Nanobody substitutions against an acyl carrier protein

Target, an acyl carrier protein from Actinomycetota: MTTVAEPAQLHDLIADVLDLDPGTVTDADTPATLPAWTSLRHLQLVVTLEEVYAVSFAYEEVRDVPSIGFLRDLLRGKGAAV

Starting nanobody, numbered sequentially rather than by an antibody scheme: QVQLVESGGGLVQAEGSLRLSCLVSGDVSSIRADGWYRQAPGKQREFVARINGFGELRYADSVRGRFTISKDNSKKTLYLQMGSLQPEDTAVYYCRLLGPVVYWGQGTQVTVSS

This is the structural model for those sequences.
Amino acid sequence: MTTVAEPAQLHDLIADVLDLDPGTVTDADTPATLPAWTSLRHLQLVVTLEEVYAVSFAYEEVRDVPSIGFLRDLLRGKGAAV
Amino acid sequence: QVQLVESGGGLVQAEGSLRLSCLVSGDVSSIRADGWYRQAPGKQREFVARINGFGELRYADSVRGRFTISKDNSKKTLYLQMGSLQPEDTAVYYCRLLGPVVYWGQGTQVTVSS
């Protein structure tokens, strides 16, 4: 019996980048509700999501991200299975 | 394809120590984070420790100060050093790699007797 593989959960990837415990992030969270979501972490998150999902963001798309739910919708619009 | 082989579990008395190993093979270029989870009888699988894509370490509150996560890239092995073990640490321990796909090992049993 072997290694089990499953699709990654967006919340887990975000919590990883923000250095937060798994399961503590929701679509309703914002930079205001997550103090760990600093300017530096925002840049790291954008780069990480581009790499993981093989997408590209225009600066205007990610300059102001109002919530994680918004970010999920943006990724879906670019074809990511989130 | 990625494969994970966990080892190092077993029976140990309270206050004892164990080191878990997770040997990783396959293409891991897309993996962002490495971690350990555990599942005790009758409970949901819970987070134990992880190294994120930037090398930062995080631990569950219940194990902080007693467990240490590390990795050796030359051996392609993720470790969990477990010290000051208590009966409450009894669980199946799973290696987990996070990227676009999440990979789980088969688990290794740790049993801590009082």
């Amino acid at each position: 019996m072997t290694t089990v593989a499953e699709p990654a959960q967006l919340h887990d990837l975000i919590a990883d980048v923000l250095d937060l415990d798994p399961g503590t992030v929701t679509d309703a969270d914002t930079p205001a509700t997550l103090p760990a979501w600093t300017s530096l972490r925002h840049l790291q998150l954008v780069v990480t999501l581009e790499e993981v999902y093989a997408v590209s963001f225009a600066y205007e798309e990610v300059r102001d991200v109002p919530s994680i739910g918004f970010l999920r919708d943006l990724l879906r619009g670019k074809g990511a299975a989130v | 394809q990625v494969q994970l082989v966990e080892s190092g579990g077993g029976l140990v008395q309270a206050e004892g120590s164990l080191r878990l190993s997770c040997l990783v093979s396959g293409d891991v270029s897309s993996i962002r984070a490495d971690g350990w989870y555990r599942q005790a009888p009758g409970k949901q699988r819970e987070f134990v420790a992880r190294i994120n894509g930037f090398g930062e370490l995080r631990y569950a509150d219940s194990v902080r100060g007693r467990f240490t996560i590390s990795k050796d890239n030359s051996k392609k092995t993720l470790y969990l050093q477990m010290g000051s073990l208590q009966p409450e640490d009894t669980a199946v321990y799973y290696c987990r790699l996070l990227g676009p796909v999440v990979y789980w090992g088969q688990g290794t049993q740790v049993t801590v007797s009082s």

Nothing here was measured in a laboratory: every structure and every effect on binding is a computed prediction.

Mutant 1. In the binder's CDR2, Arg50 forms salt bridges with target Asp16 and Asp19, and Glu56 forms one with target Arg41. Does R50K/E56Q favour binding or disfavour it? Prediction: disfavours it, so the starting nanobody remains the parent sequence. Lys50 hydrogen-bonds to the target's Leu20 backbone, and Gln56 to its Arg41. These bonds are probably a poor exchange for paired charges.

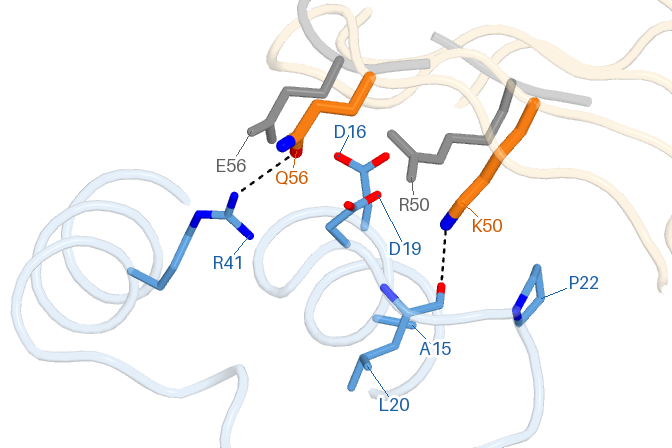
R50K/E56Q near target Asp16, Asp19 and Arg41, with old side chains gray, new ones orange and target residues blue. Only one of the repeated predictions is pictured each time, with dashes for its possible hydrogen bonds; some don't hold up in repeat predictions, and the text doesn't count them.

Mutant 2. Binder Arg58 pairs with target Asp19 and Asp21, while CDR3's Val102 and Tyr103 lie along the target's N-terminal strand. Any binding penalty from R58L/V102I/Y103F? Prediction: yes, a penalty. Ile102 and Phe103 preserve the strand contacts, but Leu58 meets target Leu20 and Asp21 without salt bridges, a likely cost beside this acidic loop.

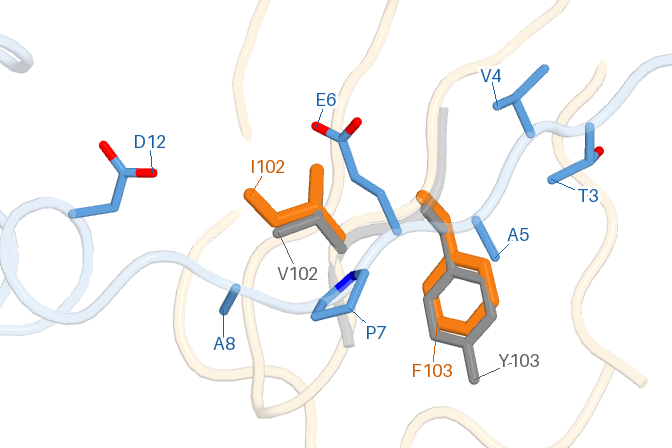
V102I/Y103F beside target Thr3, Ala5, Glu6 and Ala8.

Mutant 3. CDR1's Ala33 grazes target Asp16, while CDR3's Pro100 and Val101 rest against target Val52 and Ala5, respectively. How would A33S/P100T/V101Y change engagement with the target? Prediction: it strengthens engagement, and this mutant becomes the parent sequence. Ser33 hydrogen-bonds to target Asp16, Thr100 retains a backbone bond with target Ala8, and Tyr101 covers target Ala5 through Pro7. The added bond and the broad ring may both help.

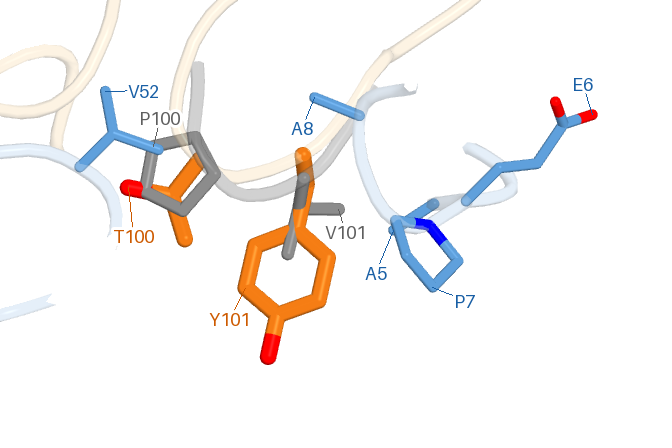
P100T/V101Y with target Ala5 through Ala8 and Val52.

Mutant 4. Binder Ser33 bonds to target Asp16, Glu56 pairs with target Arg41, and CDR3's Leu98 sits against the target helix at Asp12, Leu13 and Asp16. What is the expected outcome of S33D/E56Y/L98Y? Prediction: probably greatly diminished binding. No reliable pose emerges, so the new contacts are unknown. Repulsion between binder Asp33 and target Asp16 is one plausible cause.

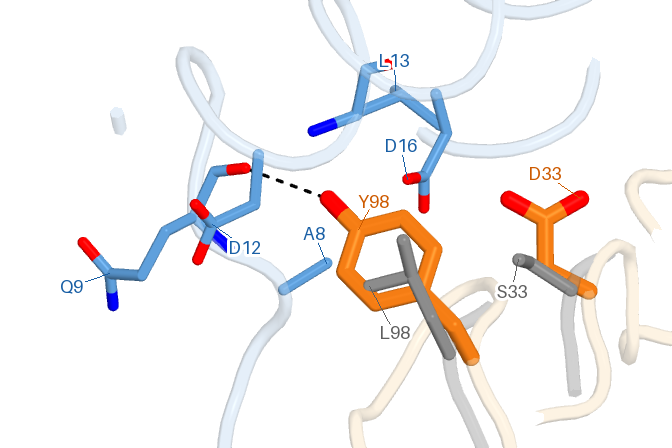
S33D/L98Y shown with target Asp12, Leu13 and Asp16.

Mutant 5. Binder Leu57 brushes target Asp19, CDR3's Arg96 pairs with target Asp12, and Tyr103 lies over target Thr3 and Ala5. Verdict on L57I/R96K/Y103L? Prediction: strongly detrimental. Leu103 keeps the same neighbours, but Ile57 and Lys96 make no lasting contact, and binder Arg32 loses its salt bridge to target Glu51. Lysine may lack the reach needed at position 96, despite its positive charge.

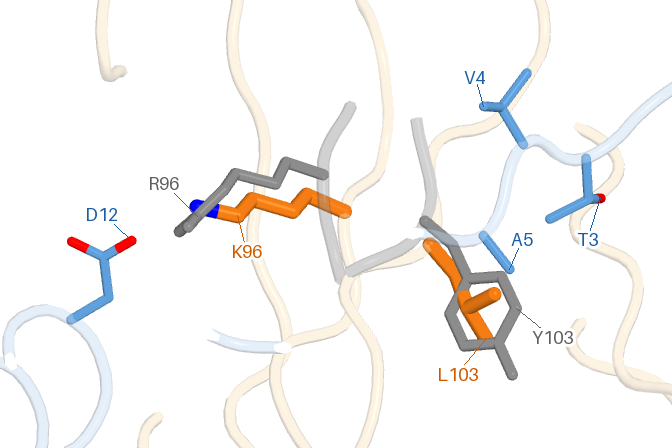
R96K/Y103L with target Thr3, Ala5 and Asp12.

Mutant 6. Binder Arg50 bridges target Asp16 and Asp19, Asn52 bonds to the target's Asp16 backbone, and Tyr103 covers its Thr3 and Ala5. Does R50N/N52H/Y103N favour binding or disfavour it? Prediction: disfavours it heavily. Asn50 and His52 both hydrogen-bond to target Asp16, but Asn103 hardly reaches the strand, and binder Leu4 loses its backbone bond to target Thr3. Lost charge pairing and a looser strand probably outweigh the new bonds.

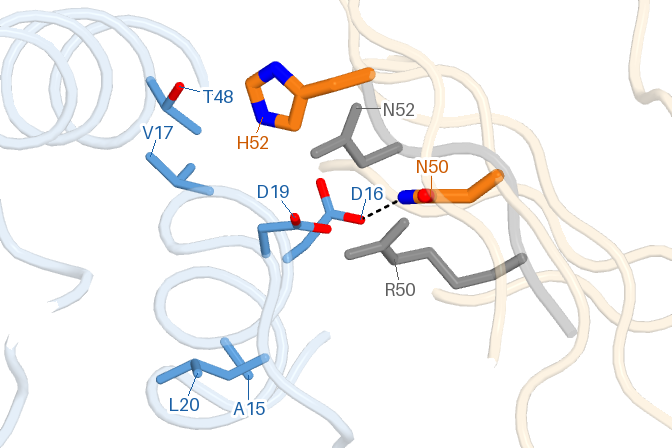
R50N/N52H near target Asp16, Val17 and Asp19.

Mutant 7. Binder Asn52 and Leu98 both touch target Asp16, with Leu98 also meeting target Asp12 and Leu13. Any binding penalty from N52S/L98M? Prediction: none, and no bonus either, so the parent sequence stays. Ser52 only skims target Asp16, while Met98 keeps leucine's partners and reaches target Ala8. Flexible, nonpolar methionine seems an adequate replacement, and the asparagine's hydrogen bond may be dispensable.

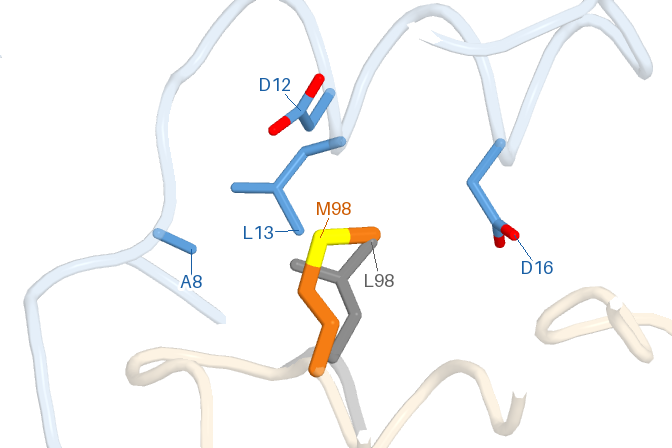
L98M among target Ala8, Asp12, Leu13 and Asp16.

Mutant 8. Binder Leu98 rests on the target's Asp12 to Asp16 helical stretch, and Gly99 lightly touches its Ala8, Leu13 and Val52. How would L98F/G99L change engagement? Prediction: it weakens engagement. Phe98 holds the helix contacts and Leu99 meets target Val52, but binder Arg32 loses its pairing with target Glu51 and framework Phe47 leaves target Pro22. The extra bulk may shift the binder's seating.

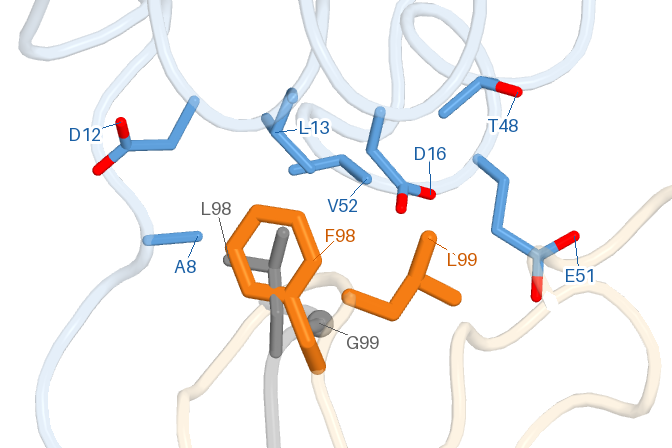
L98F/G99L with target Asp12, Leu13, Asp16 and Val52.

Mutant 9. CDR1's Ser30 has no consistent partner, CDR2's Gly53 grazes target Asp16, and Val102 lies against target Glu6 and Ala8. What is the expected outcome of S30N/G53K/V102T? Prediction: probably improved binding, making this the parent sequence. Thr102 retains only the backbone bond to target Glu6, and neither Asn30 nor Lys53 settles on the target. Binder Arg32 gains a hydrogen bond to target Thr48, while binder Asn52 and Phe54 lose packing. These contacts do not explain the gain.

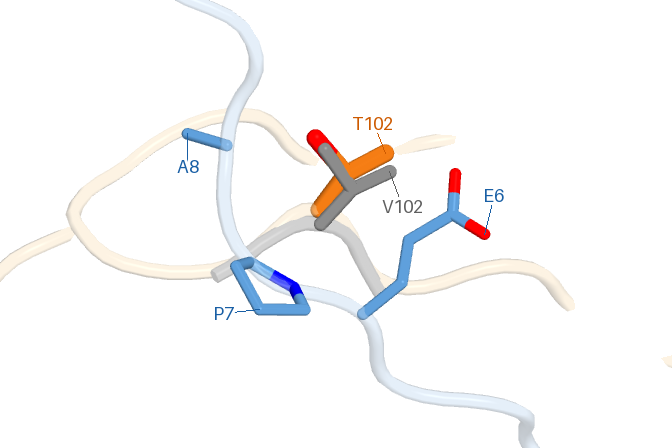
V102T beside target Glu6, Pro7 and Ala8.

Mutant 10. Binder Arg32 bonds to target Thr48, Leu57 brushes target Asp19, and Tyr101 covers target Glu6 and Pro7. Verdict on R32H/L57I/Y101E? Prediction: highly detrimental. His32 touches target Thr48 and Val52 without the hydrogen bond, Ile57 has no stable partner, and Glu101 scarcely meets the strand. Trading a ring for a negative charge near target Glu6 probably contributes.

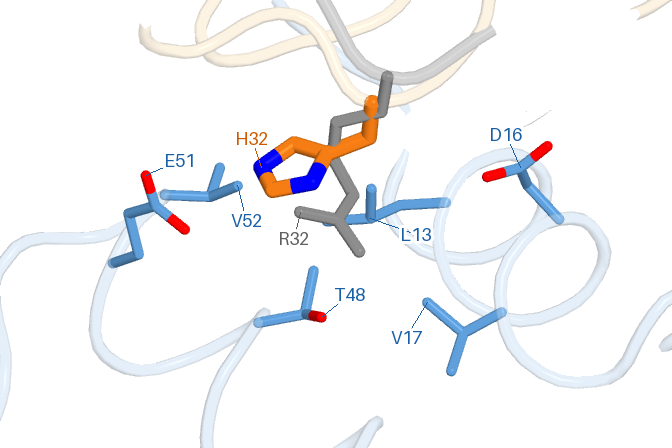
R32H near target Thr48, Glu51 and Val52.

Mutant 11. Binder Arg32 leans on the target helix at Thr48, and Gly99 just reaches target Ala8 and Leu13. Does R32V/G99A favour binding or disfavour it? Prediction: favours it, and both substitutions enter the parent sequence. Val32 meets target Leu13, Ala99 makes only light contact, and binder Asn30 now bonds to the target's Glu51 backbone. A compact hydrophobic residue may let CDR1 settle closer, though its effect cannot be separated from the alanine's.

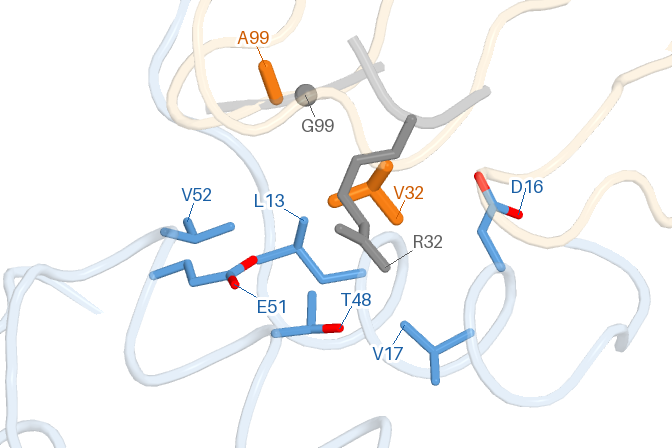
R32V/G99A with target Leu13, Thr48, Glu51 and Val52.

Mutant 12. Binder Ala99 skims target Ala8, Leu13 and Val52, Thr100 bonds to the target backbone at Ala8 and Val52, and Tyr101 spans target Ala5 through Pro7. Any binding penalty from A99S/T100L/Y101L? Prediction: no penalty and no bonus, so it is not carried forward. Ser99 stays peripheral, Leu100 swaps one hydrogen bond for packing against target Val52 and Tyr53, and Leu101 misses target Pro7. Gains and losses may cancel.

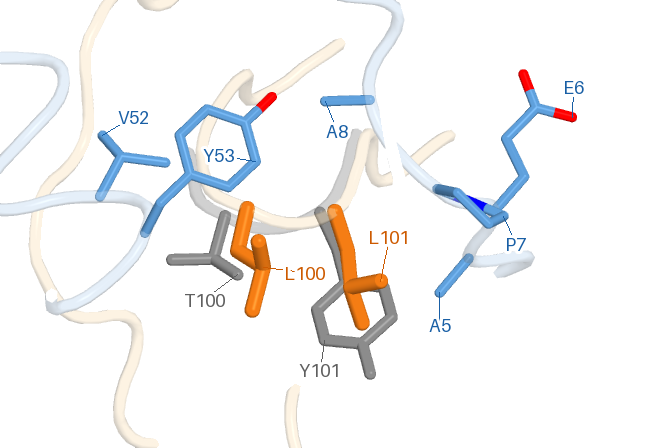
T100L/Y101L with target Ala5, Glu6, Pro7, Val52 and Tyr53.

Mutant 13. Binder Arg50 pairs with target Asp16 and Asp19, and Leu98 nestles among target Ala8, Asp12, Leu13 and Asp16. How would R50H/L98H change engagement? Prediction: it weakens engagement sharply. His98 hydrogen-bonds to target Asp16, which His50 hardly reaches. Shorter and mostly uncharged, histidine probably cannot make up for arginine's salt bridges.

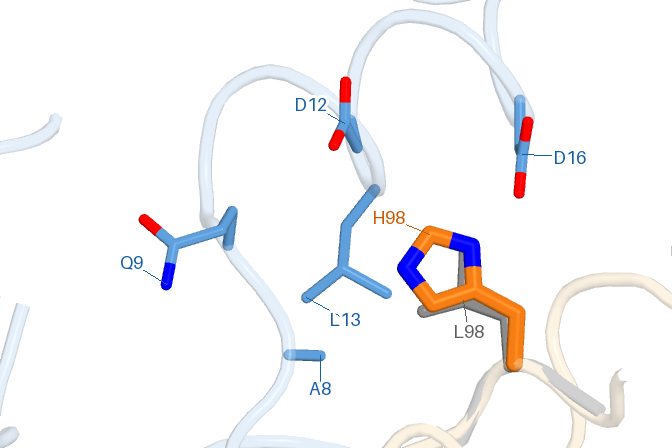
L98H among target Ala8, Asp12, Leu13 and Asp16.

Mutant 14. Binder Ser33 hydrogen-bonds to target Asp16, and Tyr103 rests on target Thr3 and Ala5. What is the expected outcome of S33A/Y103K? Prediction: probably much poorer binding. Ala33 still touches the aspartate but has no hydroxyl to offer it. Lys103 keeps only target Ala5, and binder Leu4 loses its bond to target Thr3, suggesting a looser hold on both helix and strand.

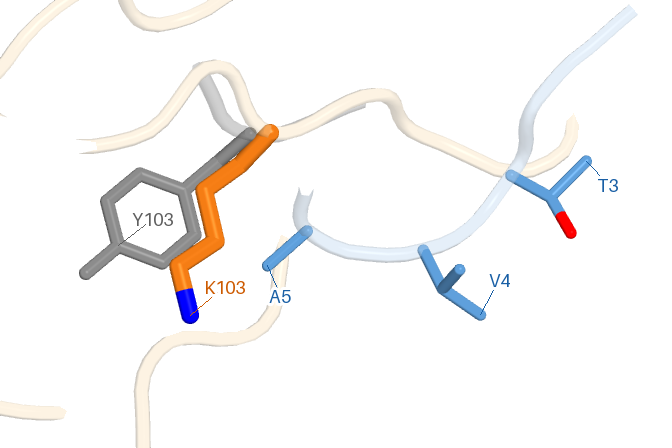
Y103K beside target Thr3, Val4 and Ala5.

Mutant 15. Binder Arg58 spans the target loop from Asp19 to Asp21, and Tyr103 contacts target Thr3 and Ala5. Verdict on R58P/Y103H? Prediction: severely detrimental. Pro58 touches only target Asp19, with no salt bridge or hydrogen bond, and His103 merely grazes the strand. Both losses probably matter, and proline may also strain the binder's backbone.

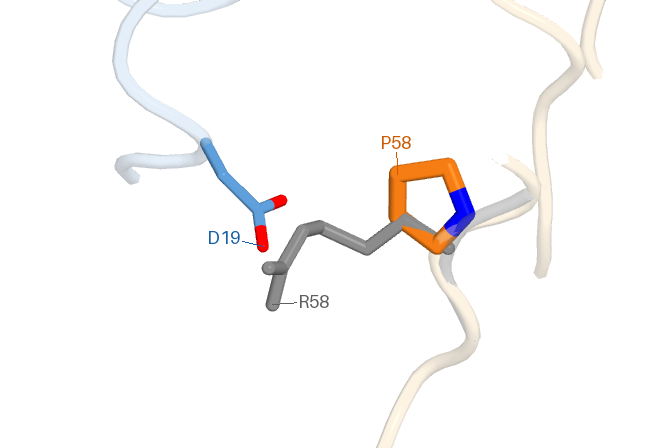
R58P near target Asp19, with the old binder overlaid on the new pose.

Mutant 16. Binder Glu56 pairs with target Arg41 while close to the like-charged target Asp19, and Arg58 pairs with target Asp19 and Asp21. Does E56D/R58H favour binding or disfavour it? Prediction: neither, it seems, and the parent sequence stands. Asp56 preserves its salt bridge, and His58 hydrogen-bonds to both target aspartates. Well-placed hydrogen bonds can apparently stand in for charge at position 58.

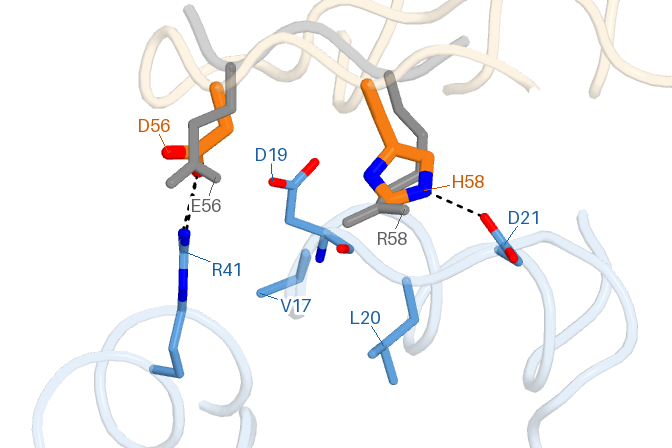
E56D/R58H with target Asp19, Leu20, Asp21 and Arg41.

Mutant 17. Binder Asn30 bonds to the target's Glu51 backbone, Arg58 pairs with its Asp19 and Asp21, and Arg96 with its Asp12 and Asp16. Any binding penalty from N30F/R58K/R96S? Prediction: yes, there is a cost. Phe30 touches target Glu51 without bonding, Lys58 keeps a salt bridge only to target Asp21, and Ser96 has no lasting contact. The thinner polar network is the likely cause.

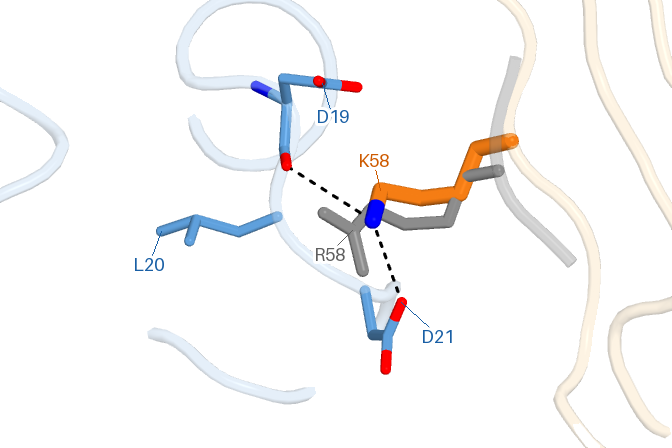
R58K beside target Asp19, Leu20 and Asp21.

The best design overall is mutant 11, which carries S30N/R32V/A33S/G53K/G99A/P100T/V101Y/V102T. Its interface is modelled with confidence, and its predicted binding is far better than the starting nanobody's.

Final sequence: QVQLVESGGGLVQAEGSLRLSCLVSGDVSNIVSDGWYRQAPGKQREFVARINKFGELRYADSVRGRFTISKDNSKKTLYLQMGSLQPEDTAVYYCRLLATYTYWGQGTQVTVSS

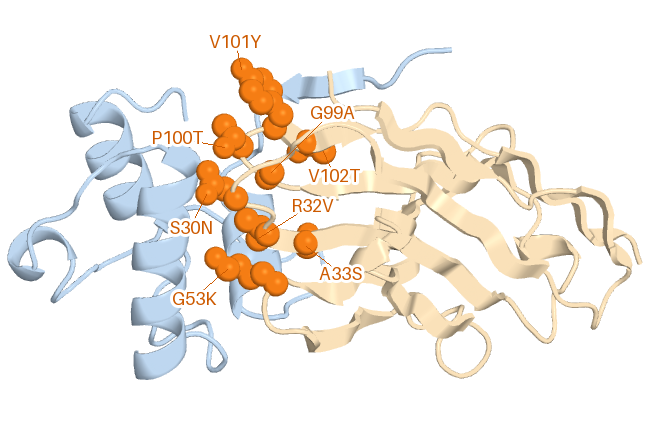
The whole final complex, with the target pale blue, the binder pale orange and side chains that differ from the start as orange spheres.

What does this target want from a binder? Every mutant combines substitutions, so preferences at single positions are inferences. The predictions favour arginines at binder positions 50 and 96, facing target Asp12, Asp16 and Asp19; all mutants replacing either fare worse, even with lysine. Binder position 58 suits arginine or histidine against target Asp19 and Asp21, position 33 a serine for target Asp16, and position 56 an acid for target Arg41.

Along the target's N-terminal segment, the favoured design makes backbone bonds through binder positions 4, 100, 102 and 104. These are backed by Tyr103, whose replacements all occur in poorer mutants, and by tyrosine or leucine at 101. Near target Leu13, the predictions favour valine at binder position 32, leucine or methionine at 98 and a small residue at 99. They argue against acids at 33 or 101, rings at 98, bulk at 99, and leucine or proline at 58.